Mutating a minibinder against a DUF6630 family protein

The surface this binder covers is made of helices, strands and loops, and mixes acidic side chains with aromatic and aliphatic ones. It belongs to a DUF6630 family protein from Metabacillus fastidiosus. The binder is a helical miniprotein of 92 residues. All structures and binding outcomes here come from computation, and none has been measured.

Target sequence: MDLYSKIIKEKIFSVKEAEEAFDYLNDNYYVAYIDWKLDFEDVVYNLNLLLHKLGYEQLELRDNDDLLGEEAIEYIAKYINNENWECISIDVDTDGLYIGIVNLRHIEELEKAVEQLGYKLYRY

Starting binder sequence: MTEEELEEALIAFGERVIAKNPEKFRPKKPKKPKDPDSEREYRYRLQQDYGRRYRALIRAVKNDPEGLRLYRLAKETGRYNPAGFIAVGLLQ

Here is the predicted structure of the unmutated complex.
């Protein structure tokens, strides 16, 4: 069950339920948890695991040791985003981000659900 | 409460969380691969193990009323990232 379906269809509305949902999603490669200092090649590796789970083409990007954490995500997202899906992240009030790849038609509903939990969704 | 006293209290609270359930926070290191081509996967598994322990610690702190109070006070005193501060001090 992917990120959108897990949050919306299972009607997640408490922080405790959300923590369990994100653990499930992380364990099943529908999200990755990225700390703010994770280097570029490891961010690419994490995103490639998500792409593989969704059946999408893998990224082959040259390393860029100047980009870490969210800066790496922002750069890499440009190679993932298209008219059908976007790379997003969710701040769950820690120093890291959960990143995911979500169908464009679902992002607004997902953002509302996440914000009701007190989290913040970022688009790239 | 001084900023130093708050930091000491938050670290002490985190130590008690770990002490109550030490197996949950012990590093579970994957077996080192013999194949150099598997090095990225090995790093990923180390990252995942640390990340799980990190999140478990911060969740446990925030799920206790006293822990949550200390966490929020630390955040208000201008500590950009009290979660990182706790983890760096207490996790291996």
């Amino acid at each position: 069950m992917d990120l959108y379906s897990k949050i919306i269809k299972e009607k997640i509305f408490s922080v405790k339920e959300a923590e369990e949902a994100f653990d499930y999603l992380n364990d099943n490669y529908y999200v990755a948890y990225i700390d703010w200092k994770l280097d570029f090649e490891d961010v690419v590796y994490n995103l490639n695991l998500l792409l593989h789970k969704l059946g999408y083409e893998q990224l082959e990007l040259r390393d860029n040791d100047d980009l870490l954490g969210e800066e790496a995500i922002e750069y890499i997202a440009k190679y993932i985003n298209n008219e059908n899906w976007e790379c997003i992240s969710i701040d769950v009030d820690t120093d890291g981000l959960y990143i995911g790849i979500v169908n464009l038609r679902h992002i607004e509903e997902l953002e509302k659900a996440v914000e009701q939990l007190g989290y913040k969704l970022y688009r790239y | 409460m001084t900023e130093e006293e708050l930091e000491e209290a938050l670290i002490a609270f985190g130590e008690r969380v770990i002490a109550k359930n030490p197996e949950k926070f012990r590093p579970k290191k994957p077996k080192k691969p013999k194949d150099p081509d598997s090095e990225r996967e090995y790093r990923y598994r180390l990252q995942q193990d640390y990340g799980r322990r990190y999140r478990a610690l911060i969740r446990a702190v925030k799920n206790d009323p006293e822990g949550l109070r200390l966490y929020r006070l630390a955040k208000e005193t201008g500590r950009y990232n009290p979660a990182g501060f706790i983890a760096v001090g207490l996790l291996q």

Each design mutates the reference, meaning the best binder so far, and is compared with it. The starting binder is the first reference, and mutations carry forward only when a design replaces the reference.

1. What does R40H do in the binder's second helix? Prediction: binding is essentially unchanged, and the reference stays. Binder Arg40 lies against target Glu41 and Tyr45 and forms salt bridges with target Glu41 and Asp42. Histidine keeps the packing without the salt bridges, which suggests that this charge is dispensable when the rest of the interface is intact.

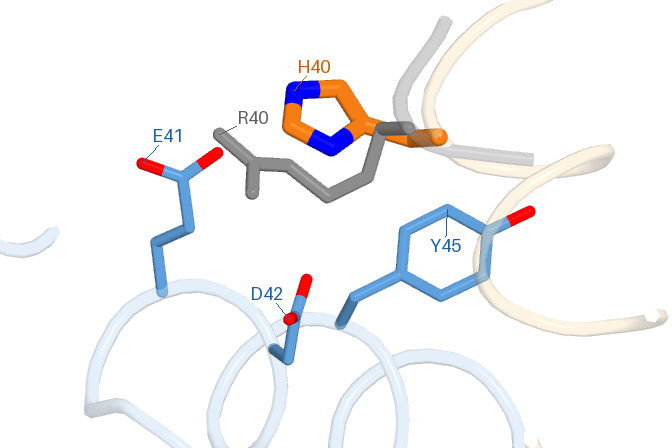
R40H is shown with target Glu41, Asp42 and Tyr45, with the old side chain gray, the new one orange and target residues blue. Dashes in these pictures mark polar contacts in a single prediction; the text goes by what most predictions agree on, which may be fewer bonds.

2. What happens when Y44F and Q48E are combined in that helix? Prediction: affinity falls sharply. In the reference, binder Tyr44 rests against target Tyr29, Tyr45, Asn46 and Leu49, while binder Gln48 hydrogen-bonds to target Asn26. The mutant cannot be placed reliably on the target. Losing the tyrosine hydroxyl or bringing negative charge to an acidic surface could be responsible.

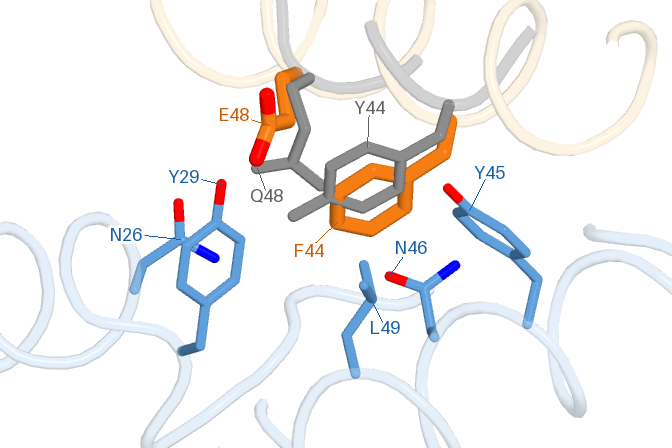
Y44F and Q48E are laid onto the reference pose, beside target Asn26, Tyr29, Tyr45, Asn46 and Leu49.

3. How does R55F, further along the second helix, fare? Prediction: binding is improved, and this design becomes the reference. Binder Arg55 contacts target Tyr33 and Tyr98, hydrogen-bonding to the latter. Phenylalanine instead nestles among target Ala18, Glu19, Phe22, Val92, Tyr98 and Tyr119, a largely nonpolar patch that probably suits a ring better than a charge. The binder also shifts: its Lys24 gains a salt bridge to target Glu19 and its Gln48 a hydrogen bond to the backbone of target Tyr33, while salt bridges to target Asp23 and Asp27 disappear.

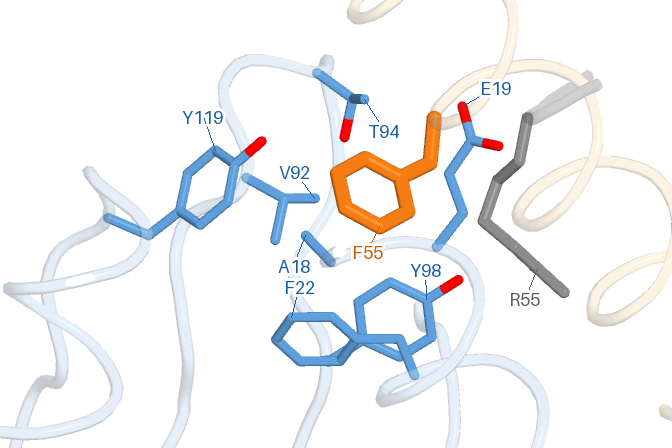
R55F is shown among target Ala18, Glu19, Phe22, Val92, Tyr98 and Tyr119.

4. What follows from Y71R in the third helix? Prediction: binding is reduced. Binder Tyr71 only grazes target Asp93, and arginine finds no lasting partner despite its complementary charge. So small a change in contacts does not readily explain the loss.

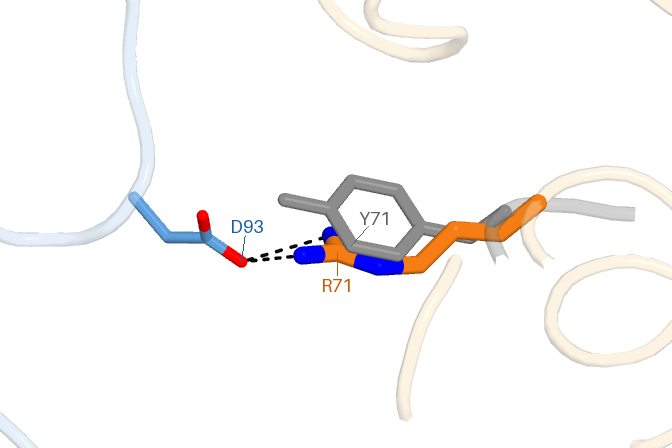
Y71R is shown near target Asp93.

5. What is the effect of G51S in the second helix? Prediction: the mutation severely impairs binding. Binder Gly51 makes faint contact with target Tyr33 and Tyr98, and with serine no dependable arrangement of the complex emerges. Glycine has no side chain, so it may let the helix approach these rings more closely than even serine allows.

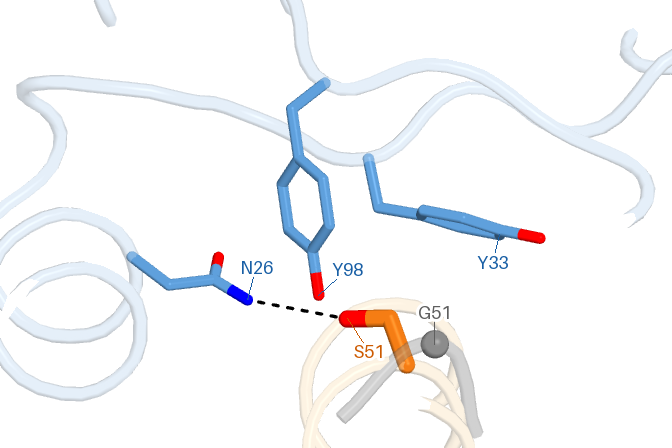
G51S is shown with target Asn26, Tyr33 and Tyr98.

6. How does the binder respond to Y44K with F55I? Prediction: affinity drops steeply. The mutations remove the binder's Tyr44 ring from the area around target Tyr45 and Leu49, and its Phe55 ring from the patch around target Phe22. The resulting pose is uncertain. Charged lysine and branched isoleucine may both be poor substitutes for flat rings, but their effects cannot be separated.

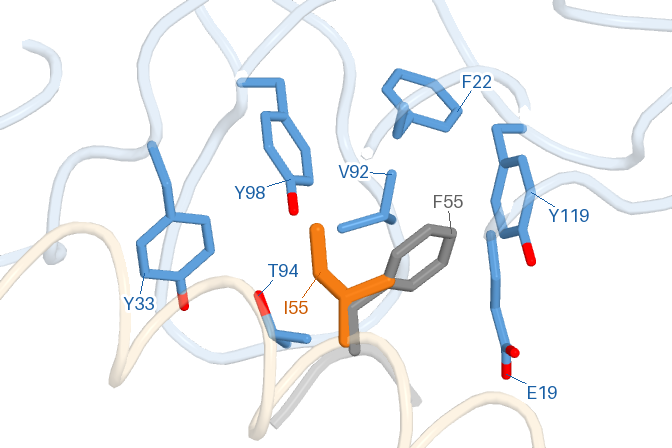
F55I is laid onto the reference pose, near target Glu19, Phe22, Val92, Tyr98 and Tyr119.

7. What comes of pairing Q47W in the second helix with N81H in a loop? Prediction: binding is greatly reduced. Binder Gln47 lies against target Asp35, and binder Asn81 hydrogen-bonds to target Asp95 and the backbone of target Thr94. The mutant yields no trustworthy placement. Tryptophan may be too bulky, or histidine may fail to reproduce the hydrogen bonds of asparagine.

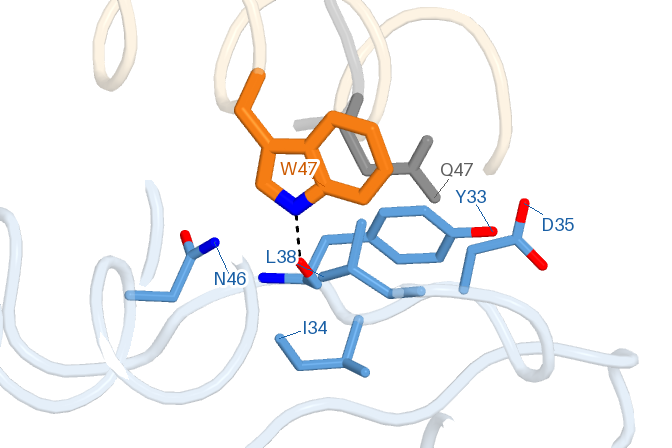
Q47W is shown with target Tyr33, Ile34, Asp35, Leu38 and Asn46.

8. What do F55R and the loop mutation R79N do together? Prediction: affinity falls a long way. Binder Arg55 contacts target Tyr33 and hydrogen-bonds to target Asn26 and Tyr98, giving up the ring's contacts around target Phe22. The binder shifts and exchanges some salt bridges for others. Its residue 79 has no stable target contact in either form. Together with design 3, this points to the loss of phenylalanine, though R79N may contribute.

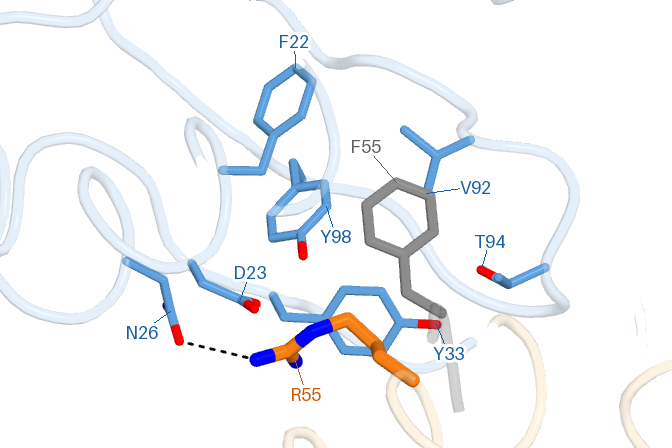
F55R is shown with target Phe22, Asp23, Asn26, Tyr33 and Tyr98.

9. How does R40H fare alongside R43N, one helical turn away? Prediction: binding is badly impaired. Binder Arg40 and Arg43 both form salt bridges with target Asp42, and Arg40 also pairs with target Glu41. Without them, the binder's position is unresolved. Since R40H alone is tolerated in the starting binder, this acidic patch may need at least one positive partner, or Arg43 may matter in its own right.

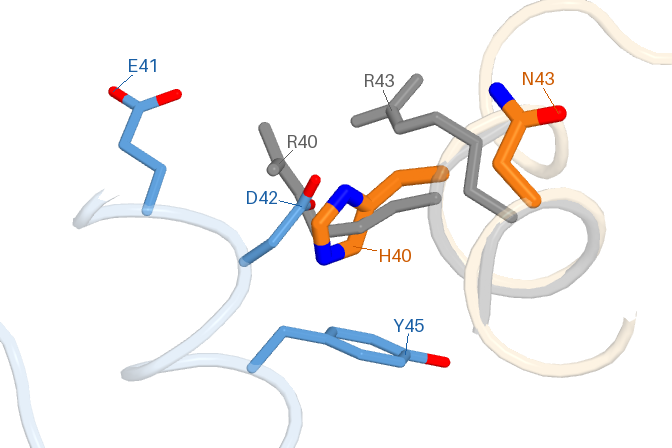
R40H and R43N are laid onto the reference pose, beside target Glu41, Asp42 and Tyr45.

10. What results from R43Q with F55K? Prediction: there is a large fall in affinity. Binder Gln43 loses the salt bridge to target Asp42. Binder Lys55 pairs with target Asp23, touches target Thr94 and hydrogen-bonds to target Tyr98, but abandons the ring's nonpolar packing. The new polar contacts apparently cannot repay these losses, although neither mutation is tested alone.

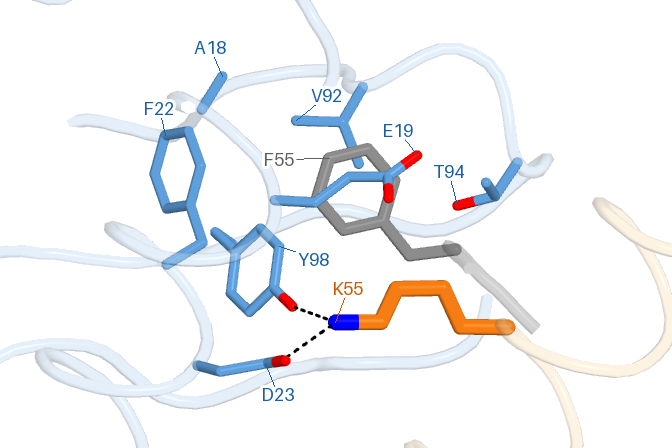
F55K is shown with target Glu19, Phe22, Asp23, Thr94 and Tyr98.

11. What does G51P do? Prediction: binding is strongly reduced. The light contact of binder Gly51 with target Tyr33 and Tyr98 gives way to a complex with no reliable geometry. Proline can distort a helix, but serine also fares badly here, so lack of room is the simpler shared explanation.

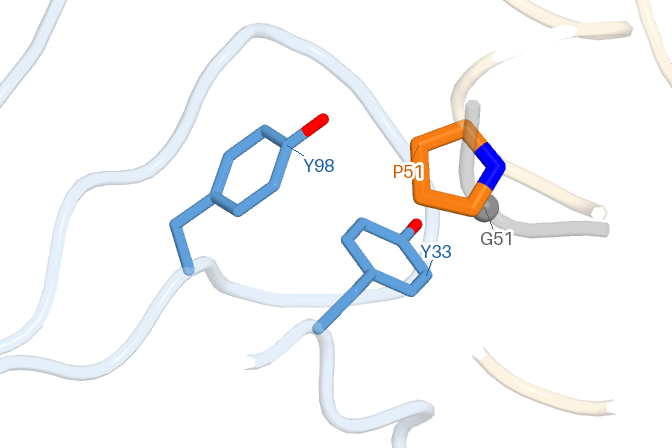
G51P is shown beside target Tyr33 and Tyr98.

12. What happens with I58V in the second helix and Y80V in a loop? Prediction: affinity rises, and both mutations join R55F in the new reference. Binder residue 58 only brushes target Asp93 and Thr94 before and after, and binder residue 80 has no persistent target contact either way. Elsewhere, binder Ala83 gains contact with target Thr94, while binder Arg59 loses contact with target Ala18. The smaller side chains may let the binder settle differently, but the contacts give no clear cause and single out neither mutation.

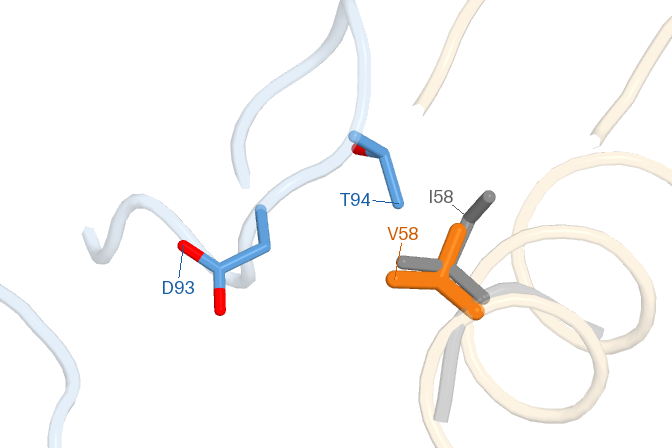
I58V is shown near target Asp93 and Thr94.

13. How does R52K in the second helix compare? Prediction: binding stays about the same, so the mutation is not kept. Binder Arg52 rests against target Asp23. Lysine preserves that contact, reaches target Asn26 and forms a salt bridge with target Asp27. The added pairing may do little more than offset the cost of removing water from the charges.

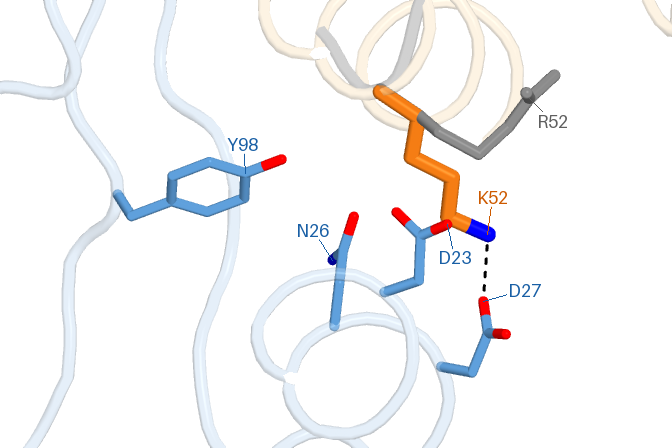
R52K is shown with target Asp23, Asn26, Asp27 and Tyr98.

14. What is the effect of E41D in the same helix? Prediction: affinity holds roughly level, and the reference stands. The binder's own Glu41 skims target Tyr45, whereas the shorter aspartate lies against it and forms a hydrogen bond. That bond probably replaces one to water, leaving little net benefit.

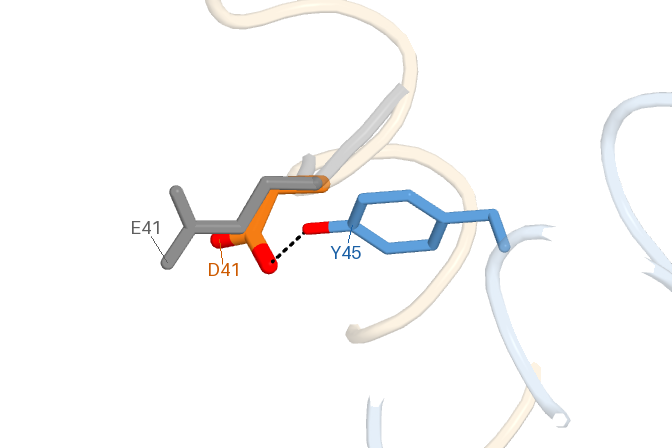
E41D is shown beside target Tyr45.

15. What follows from E41F with Q47M? Prediction: binding is effectively unchanged, and neither mutation carries forward. Binder Phe41 makes fuller contact with target Tyr45 than glutamate does. In this reference, binder Gln47 touches target Tyr33 and Leu38 and hydrogen-bonds to the Tyr33 backbone, while methionine lies along target Tyr33, Ile34 and Asp35. Added nonpolar contact may balance the lost hydrogen bond.

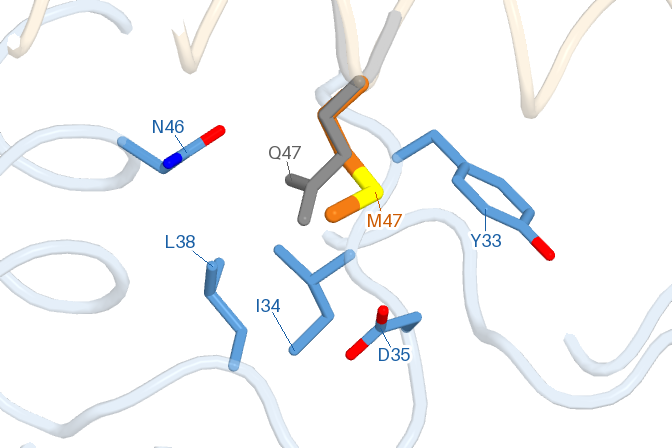
Q47M is shown with target Tyr33, Ile34, Asp35, Leu38 and Asn46.

16. How do Q48Y and R52K fare together? Prediction: affinity falls drastically. Binder Gln48 sits against target Ala32 and Tyr33 and hydrogen-bonds to target Asn26, Asn46 and the Tyr33 backbone, while binder Arg52 touches target Asp23. No convincing pose emerges for the mutant. R52K alone is neutral in this reference, which implicates Q48Y. A bulky ring probably cannot replace a slender amide that both donates and accepts hydrogen bonds.

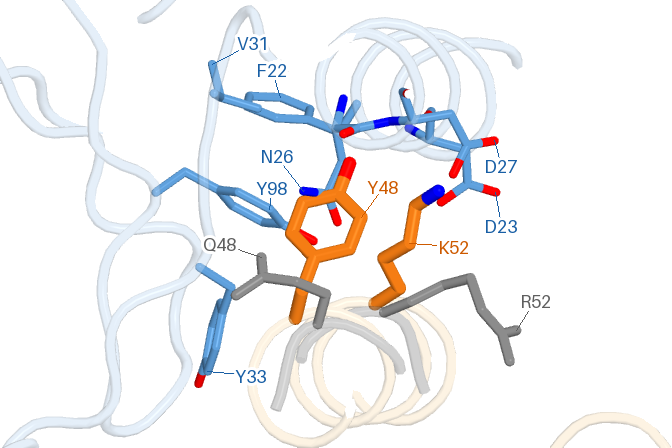
Q48Y and R52K are laid onto the reference pose, near target Asp23, Asn26, Asp27 and Tyr33.

17. What comes of Q47K with A83N in the fourth helix? Prediction: the pair impairs binding. Binder Lys47 still touches target Leu38 but trades the backbone hydrogen bond to target Tyr33 for a salt bridge with target Asp35. Binder Asn83 exchanges alanine's contact with target Thr94 for a hydrogen bond to the backbone of target Asp93. Meanwhile, binder Tyr54 and Asn81 lose their hydrogen bonds to target Asp95, which may outweigh the gains. Either mutation could be responsible.

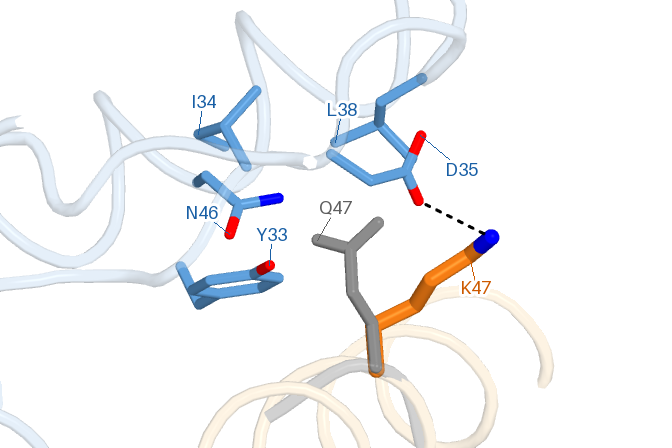
Q47K is shown with target Tyr33, Ile34, Asp35, Leu38 and Asn46.

The best binder overall is design 12, which carries R55F, I58V and Y80V. Its predicted binding is greatly improved over the start, and its interface is modelled with confidence.

Final binder sequence: MTEEELEEALIAFGERVIAKNPEKFRPKKPKKPKDPDSEREYRYRLQQDYGRRYFALVRAVKNDPEGLRLYRLAKETGRVNPAGFIAVGLLQ

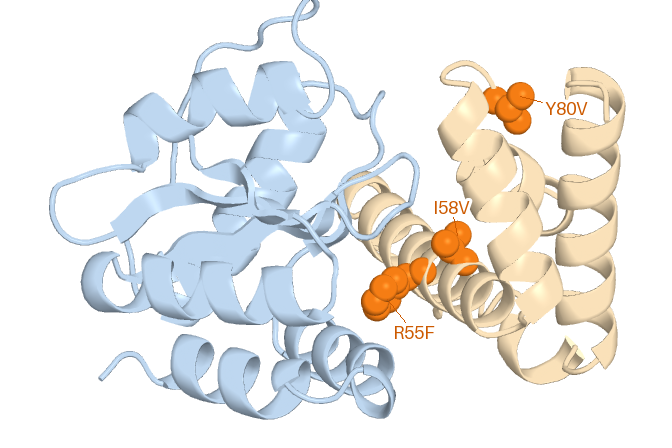
The final complex is shown with the target pale blue, the binder pale orange and the side chains changed by R55F, I58V and Y80V as orange spheres.

Against this target, the predictions favor a binder whose second helix supplies most of the interface. The clearest preference is for phenylalanine at binder position 55, against target Phe22, Val92, Tyr98 and Tyr119. They also favor glycine at binder position 51, beside target Tyr33 and Tyr98, and glutamine at 48, bonding to target Asn26, Asn46 and the Tyr33 backbone. Evidence from paired mutations supports keeping binder Tyr44 against target Tyr45 and Leu49, positive charge facing target Asp42 from binder Arg43 and Arg40, and the valines at binder positions 58 and 80 together.

Around this core, the modelled binder holds target Asp95 with Tyr54 and Asn81, target Glu19 with Lys24, target Asp93 with Lys62, and target Val15 and Tyr119 with Arg59, though none of these is tested alone. Binder positions 41 and 52 tolerate some change, as does 47 when methionine accompanies E41F, but without predicted gain.

The predictions argue against a charged side chain at binder position 55, serine or proline at 51, and arginine at 71, and probably against a bulky or acidic residue at 48 or removing both arginines near target Asp42. An extra salt bridge or hydrogen bond is not enough in itself to raise predicted affinity, even on this acidic surface.